# A nanobody against the W2 domain of eIF2B epsilon

Our starting design is a 118-residue nanobody, modelled with all three of its binding loops against a largely helical surface. Its target is the W2 domain of translation initiation factor eIF2B subunit epsilon from Schizosaccharomyces pombe.

Target sequence: DFDEGDFNKEAQQSLERAFEENHQIDIAALELNTLRMAMNANYHEVRSAIVLALLRRIMHLDVSPKEALAKVMTRWGPLLAKLTFSHEEQVDNVLTLQKYCVRLSMTRHFLQLLGYFYQLEIAEENAIQEWYSDPRSSEGELAALRDAGGKQFVDWLNTAESESESE

Starting nanobody: ELQLVESGGGLVQAGGSLTVSCAASGFTVTNYSMHWSRQAPGKERELVATIIMDWLITYADTVKGRFTISRDNAKNTLYLQMNSLKPEDTAMYYCARKVRGSGGRYYWGQGTQVTVSG

Here is the predicted structure of the unmutated complex.
């Protein structure tokens, strides 16, 4: 029920194995879905486990933070995208990222991670805008991320807002 | 009207360098996620490099360290500088802009051919 419960523990082990054995995205997703069904978890718990696993993998790589972010997100971020099915789940993905960045003391990376979420369509423009306006994004320690990296990204999005897309 | 026009492709010897350009009109390149992709004969289109804002740049593992994506905001142009070229880099190179909103769509240019001999 919490991201540190029985499902999350098992999901971390499954994801760590997939990372080490370089499984295909489709296979890693199948493994997680099988576990989800066996343990009666929901897709929010699956996506939360993926976010945690990605962040832990980034922390573990013995390379520069920029290189670790790029390697992990470009290779494994698509797994999260594959298991995100709606606008509401995209908003949830950003909130989950925000919460784990605080928990893992990775707040300095939030802007870059949000950029990868956008690039990989884990959270599209309208979901990021909705996340920014959602009161949950400014609760407690989360507000600092929203007001710094979050604001920077949203300001960038709004700079292009007046340009025509109908051409 | 939105347009992306690639240029600068050609024939180059293995080990050589080439820069391809993408002139954009109808939008400002700095306000969008932009990328270069390539497609070799008989293969699927492969993402080569992306740029979001001035600081989030990513590369495919096959080109990292050899290729550099950049843009010139005054000319509204995206570049891909390719060094240490190999025969396997031979492909049609396309620039693309992410469509705003949902759906994960891109506007694509017509492509420019890069052929690496040797």
């Amino acid at each position: 029920d919490f991201d540190e419960g029985d499902f999350n523990k098992e999901a971390q082990q499954s994801l760590e194995r997939a990372f080490e054995e370089n499984h295909q995205i489709d296979i890693a997703a199948l493994e997680l879905n099988t576990l989800r069904m066996a343990m009666n978890a929901n897709y929010h718990e699956v996506r939360s486990a993926i976010v945690l696993a990605l962040l832990r993998r980034i922390m573990h790589l013995d390379v520069s933070p920029k290189e670790a972010l790029a390697k992990v997100m470009t290779r494994w971020g698509p797994l999260l995208a594959k298991l995100t099915f709606s606008h509401e789940e995209q908003v949830d993905n950003v909130l989950t990222l925000q919460k784990y960045c605080v928990r893992l003391s990775m707040t300095r990376h939030f802007l870059q991670l949000l950029g990868y979420f956008y690039q990989l369509e884990i959270a599209e423009e309208n979901a990021i805008q909705e996340w920014y306006s959602d009161p949950r994004s400014s609760e407690g320690e989360l507000a600092a991320l929203r007001d710094a990296g979050g604001k920077q990204f949203v300001d960038w999005l709004n700079t292009a807002e007046s340009e025509s897309e109908s051409e | 009207e939105l347009q992306l026009v690639e240029s600068g492709g050609g024939l180059v010897q293995a080990g050589g360098s080439l820069t391809v350009s993408c002139a954009a009109s109808g939008f400002t390149v700095t306000n969008y996620s932009m990328h270069w992709s390539r497609q070799a004969p008989g293969k699927e289109r492969e993402l080569v490099a992306t740029i979001i804002m001035d600081w989030l740049i990513t590369y495919a593992d096959t080109v990292k360290g050899r290729f550099t994506i950049s843009r010139d905001n005054a000319k509204n142009t995206l570049y891909l500088q390719m060094n240490s070229l190999k025969p396997e880099d031979t492909a049609m190179y396309y620039c693309a802009r992410k469509v705003r909103g949902s759906g994960g769509r891109y506007y694509w240019g017509q492509g420019t051919q890069v052929t690496v001999s040797g």

All structures and effects on binding here are a model's predictions, presumably reasonable but not measured. Residues are numbered sequentially along each chain, without an antibody numbering scheme.

In the binder's CDR1, Asn31 and Tyr32 meet target Ala160 and Glu163. CDR2 lays Ile52, Met53, Trp55 and Leu56 over a mostly hydrophobic patch that includes target Leu111, Tyr116, Phe153 and Trp156. CDR3 faces the target's acidic Glu121, Glu124 and Glu125. Each step edits the best binder so far, which we call the parent.

## CDR3 and the acidic patch

Could you assess whether histidine in place of both Gly101 and Arg105 makes a better or a worse binder? Neither; predicted binding stays comparable, and we keep the parent. Gly101 offers target Glu125 only a backbone hydrogen bond, whereas His101 bonds to target Glu125, Asn126 and Glu165. His105 merely grazes the target, where arginine has no lasting contact. Losses elsewhere, including binder Arg97's salt bridge, may offset the gains.

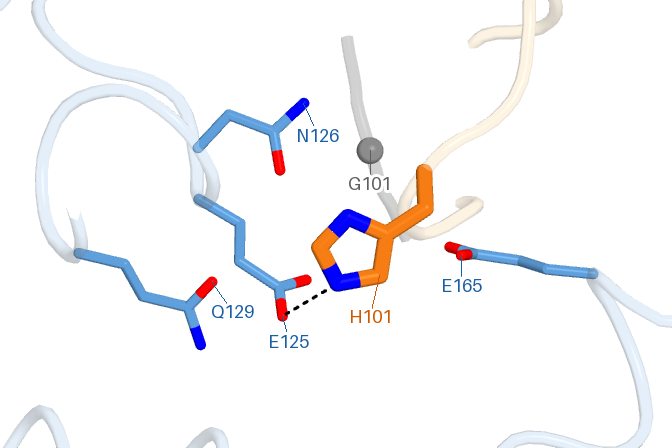
Histidine (orange) in place of Gly101 (gray), with target Glu125, Asn126, Gln129 and Glu165 in blue. These views use one predicted model apiece and draw its polar contacts as dashes; only those that persist from model to model count as bonds in the text.

Would you say arginine in place of Lys98 tends to improve or spoil binding? It seems to do neither in the model, so lysine stays. Both lie against target Tyr118, but arginine trades the salt bridge with target Glu121 for a hydrogen bond to that tyrosine, and the binder shifts position. Keeping a charge does not guarantee keeping its partner.

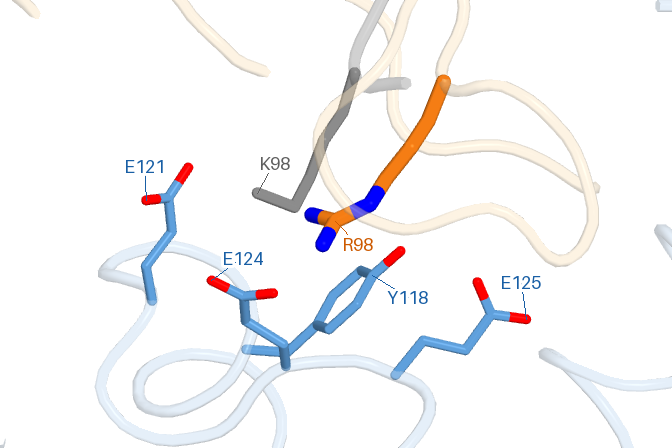
Arginine in place of Lys98, with target Tyr118, Glu121, Glu124 and Glu125.

What follows from asparagine in place of Gly101? Improvement, predicted to be large, and this becomes the parent. Asn101 retains the backbone hydrogen bond to target Glu125, while also nestling against target Glu125 and Asn126 and bonding to their backbone. A short amide plausibly fits the exposed backbone at the start of this helix in a way the bulkier histidine does not.

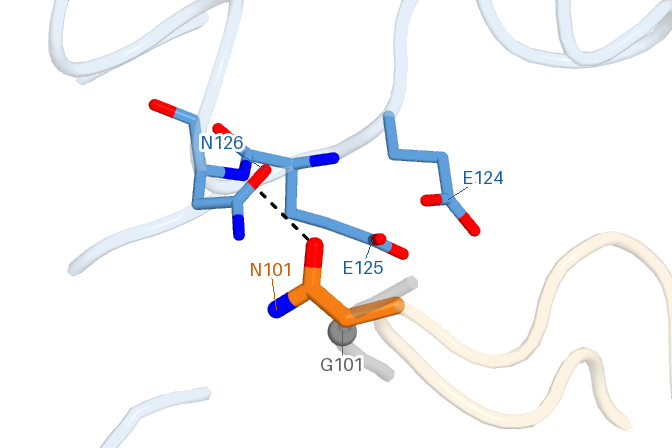
Asparagine in place of Gly101, with target Glu124, Glu125 and Asn126.

## The hydrophobic patch and its neighboring helix

Do leucine in place of Trp55 and phenylalanine in place of Arg100 make a better or a worse binder? Neither; the prediction is comparable, and the parent stands. Trp55 touches target Leu111, Gln152, Phe153 and Trp156; leucine keeps Leu111 and Phe153 and adds target Gln112. Phe100 preserves arginine's contacts with target Glu125 and Glu161 and adds Leu157 and Ala160. The edits could each be neutral, or they could cancel.

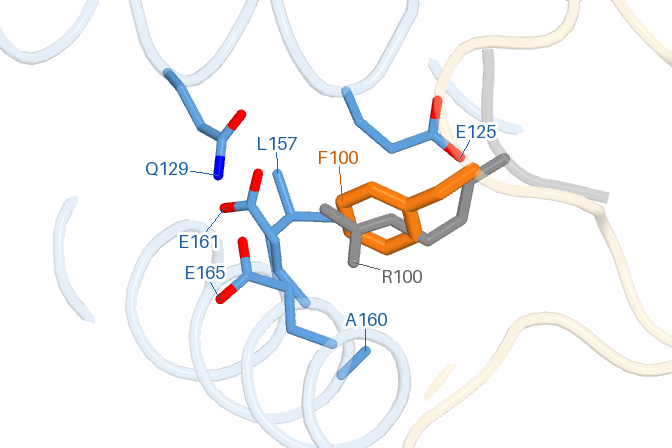
Phenylalanine in place of Arg100, with target Glu125, Leu157, Ala160 and Glu161.

Does asparagine in place of Trp55 tend to improve or spoil binding? Neither, by the prediction, and we leave it aside. Asn55 only brushes target Leu111 and Gln152, and binder Leu56 loses its packing too. Binder Tyr32, Ser33 and Met53 gain contacts, but it is unclear why giving up the large ring costs so little.

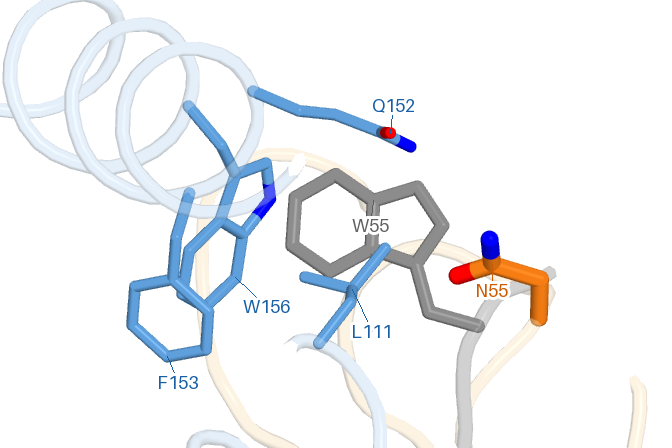
Asparagine in place of Trp55, with target Leu111, Gln152, Phe153 and Trp156.

Which word describes the effect of phenylalanine in place of Trp55? Improvement, as computed, and we carry it forward. Phe55 touches the same target residues as tryptophan: Leu111, Gln152, Phe153 and Trp156. Binder Arg100 also picks up target Ala160. The smaller ring may sit more comfortably among these mostly nonpolar neighbors, though the contacts alone do not explain the gain.

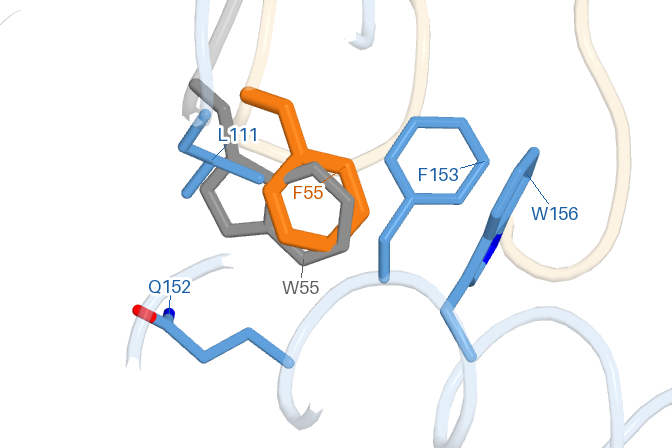
Phenylalanine in place of Trp55, with target Leu111, Gln152, Phe153 and Trp156.

## Polar contacts of CDR2 and CDR3

Is the binder better or worse with arginine in place of Ser102? Worse, the model predicts, so serine stays. Serine's backbone hydrogen bond to target Glu124 gives way to arginine's bonds with the backbone of Glu165 and Glu167 in the target's tail. Meanwhile binder Phe55 loses target Gln152 and Phe153. Reaching a probably mobile tail may be poor compensation.

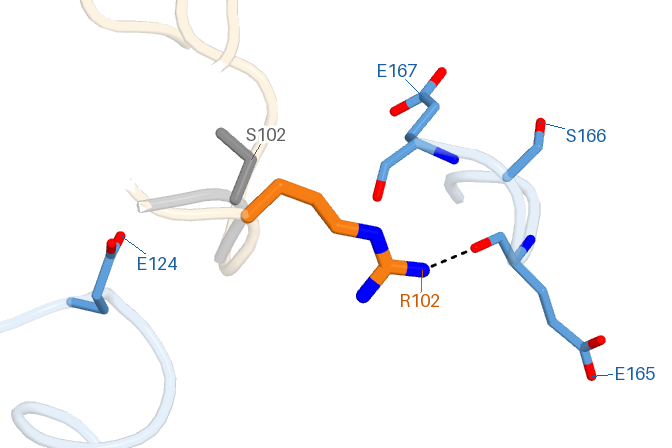
Arginine in place of Ser102, with target Glu124, Glu165, Ser166 and Glu167.

Can you tell me whether asparagine in place of Thr58 improves or spoils binding? It is predicted to do neither, and threonine remains. Both rest on target Tyr116. Threonine hydrogen-bonds to target Gln119, asparagine to target Thr74 and Tyr116, which looks like an even exchange between small polar groups.

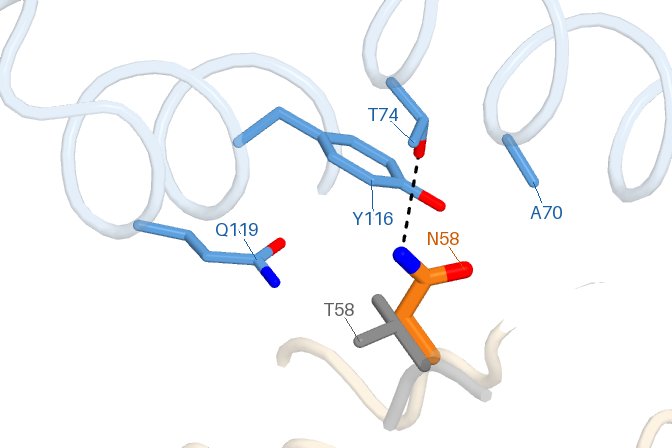
Asparagine in place of Thr58, with target Ala70, Thr74, Tyr116 and Gln119.

What comes of leucine in place of Asn101? Decline, and a steep one in predicted binding, so we keep asparagine. Leucine leans on target Glu125, but the hydrogen bonds to target Glu125 and Asn126 are gone, and binder Phe55 loses some packing. Since the two side chains are similar in size, asparagine's value probably lies in its amide.

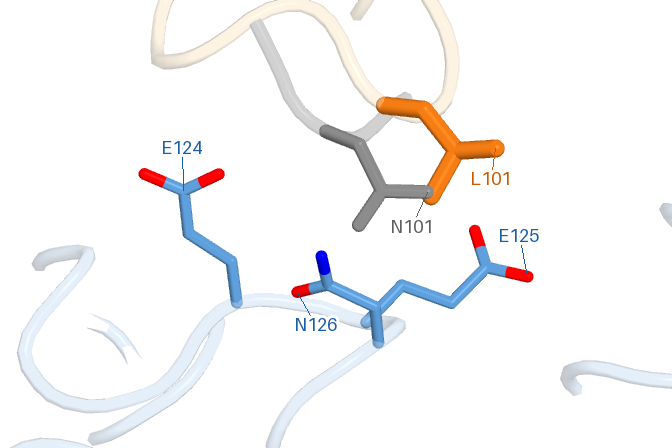
Leucine in place of Asn101, with target Glu124, Glu125 and Asn126.

Do glycine in place of Met53 and lysine in place of Thr58 give a better or a worse binder? Neither; modelled binding is comparable, and the parent is unchanged. Glycine gives up most of methionine's contact with target Trp156. Lysine keeps the hydrogen bond to target Gln119 and lies against target Thr74 and Gln119 instead of Tyr116. Both positions seem tolerant, unless one edit masks the other.

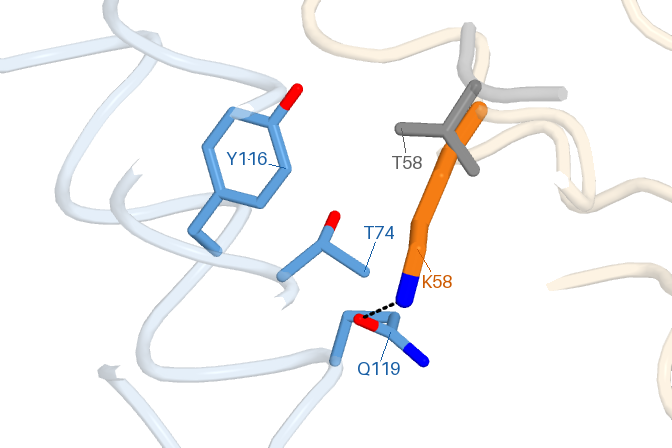
Lysine in place of Thr58, with target Thr74, Tyr116 and Gln119.

Should histidine in place of Arg97 improve or spoil binding? It is expected to spoil it, so arginine stays. Arg97 forms a salt bridge with target Glu167 in the parent, while the shorter, mostly uncharged histidine finds no stable partner. Lost reach and charge near the acidic tail are a likely cause.

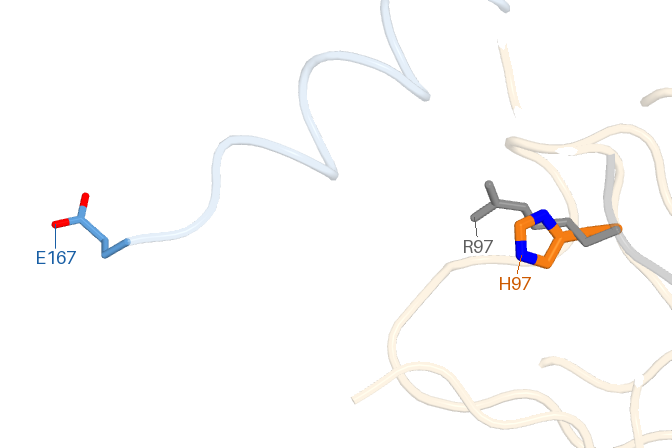
Histidine in place of Arg97, with target Glu167.

## The helical face under CDR1 and CDR2

What verdict fits leucine in place of Phe55 together with alanine in place of Leu56? Decline, predicted to be large, and neither is kept. Leu55 holds target Leu111 and gains Gln112, but loses target Gln152, Phe153 and Trp156. Ala56 keeps target Tyr116 and loses Gly115. New backbone hydrogen bonds apparently cannot replace the packing, although we cannot divide the cost between the edits.

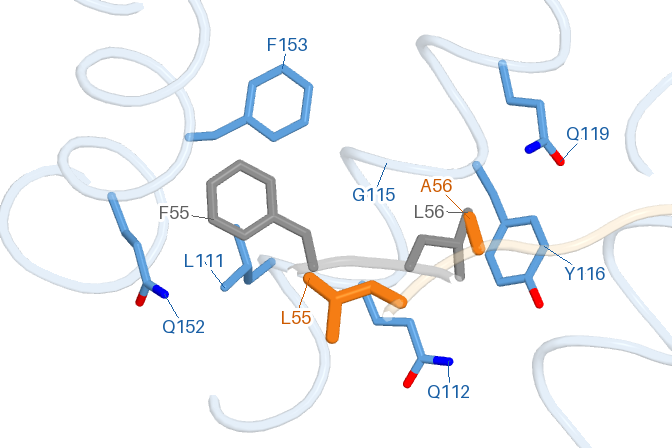
Leucine in place of Phe55 and alanine in place of Leu56, with target Leu111, Gln112, Gly115, Tyr116, Gln119, Gln152 and Phe153.

Would you judge the binder better or worse with histidine in place of Asn31? Neither; it is computed to be comparable, and the parent stays. Asn31 touches target Ala160; histidine also reaches target Thr159 and hydrogen-bonds to Glu163. More contacts need not mean stronger predicted binding.

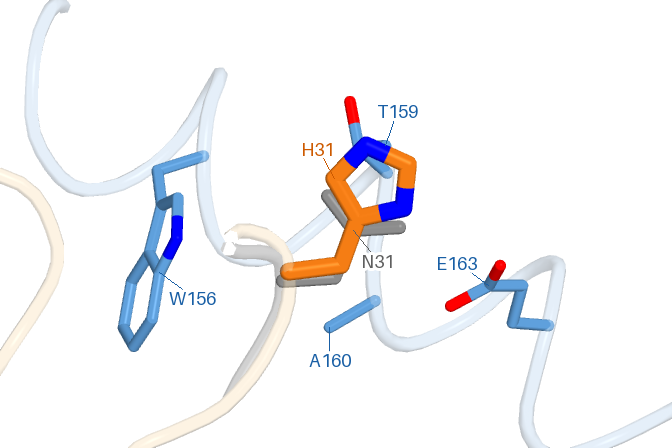
Histidine in place of Asn31, with target Trp156, Thr159, Ala160 and Glu163.

Do glutamine in place of Leu56 and lysine in place of Gly104 tend to improve or spoil binding? They spoil it badly in the prediction, and both are dropped. Glutamine covers target Gly115 and Tyr116 as leucine does and adds hydrogen bonds, while lysine engages target Glu121, which glycine only skims. These local gains do not explain the result. Burying a polar group or straining CDR3 might, and binder Asn101 does lose a bond to target Glu125.

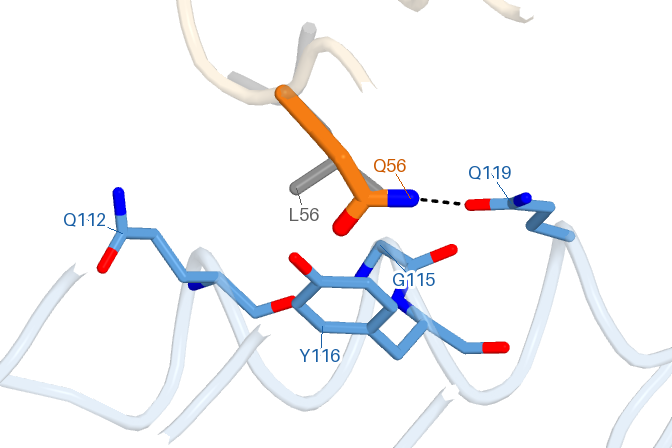
Glutamine in place of Leu56, with target Gln112, Gly115, Tyr116 and Gln119.

Can you sum up arginine in place of Tyr32, with glycine in place of Thr50? Decline, by a wide computed margin, so the parent stands. Arginine replaces tyrosine's packing against target Ala160 and Glu163 with salt bridges to target Glu163 and Glu165. Glycine forfeits threonine's hydrogen bond and packing with target Gln119. Either edit, or both, could be responsible.

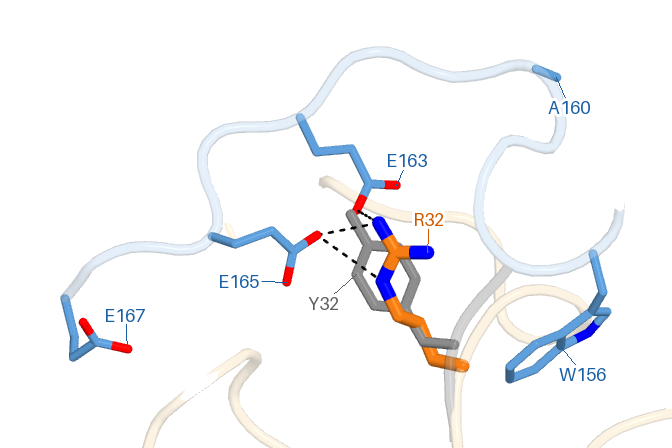
Arginine in place of Tyr32, with target Trp156, Ala160, Glu163, Glu165 and Glu167.

Do phenylalanine in place of Leu56 and proline in place of Gly103 make a better or a worse binder? A slightly better one, as predicted, and both are kept. Phe56 extends leucine's coverage of target Gly115 and Tyr116 to Gln112 and Gln119. Proline exchanges a backbone hydrogen bond to target Glu124 for packing, and binder Lys98 moves a salt bridge from target Glu121 to Glu124. The broader ring or a stiffer loop may help, but neither is tested alone.

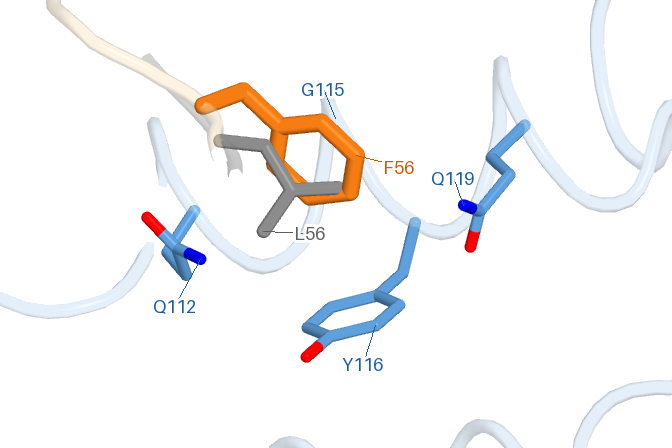
Phenylalanine in place of Leu56, with target Gln112, Gly115, Tyr116 and Gln119.

## The whole interface

The best design carries Phe55, Phe56, Asn101 and Pro103. It is predicted to bind far better than the start, with a confidently modelled interface.

Its sequence: ELQLVESGGGLVQAGGSLTVSCAASGFTVTNYSMHWSRQAPGKERELVATIIMDFFITYADTVKGRFTISRDNAKNTLYLQMNSLKPEDTAMYYCARKVRNSPGRYYWGQGTQVTVSG

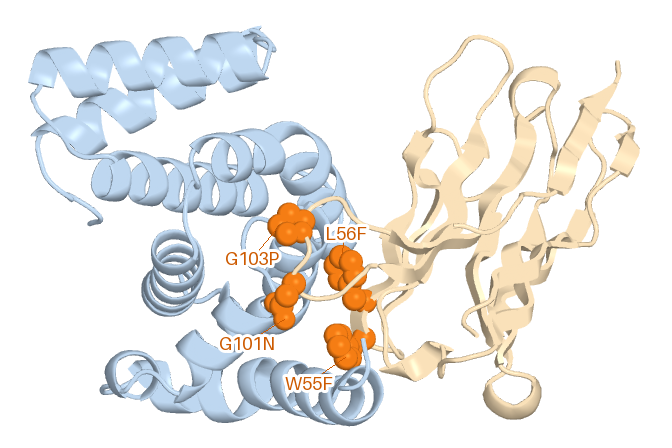
The whole complex, with the target pale blue, the binder pale orange and side chains that differ from the start as orange spheres.

What, then, does this target want? The predictions most clearly favor a short amide at binder position 101, bonding to the backbone of target Glu125 and Asn126. They favor phenylalanine at binder position 55, against target Leu111, Phe153 and Trp156. More tentatively, since it is only edited in pairs, position 56 suits a sizable hydrophobic side chain over target Gly115 and Tyr116, with proline acceptable at binder position 103.

Around these, binder Thr50 and Thr58 hydrogen-bond to target Gln119, binder Lys98 pairs with the acidic patch, and CDR1 holds target Glu163. Arginine is favored over histidine at binder position 97, although its salt bridge does not persist in the best design. Binder positions 31, 58 and 98 accept the alternatives tried without gain.

The predictions disfavor leucine at binder position 101 and arginine at 102. They also disfavor shrinking 55 and 56 together, pairing Gln56 with Lys104, and pairing Arg32 with Gly50. Acidic as this target is, no step that adds an arginine or lysine improves predicted binding; the gains appear to come from close fit and well-placed hydrogen bonds.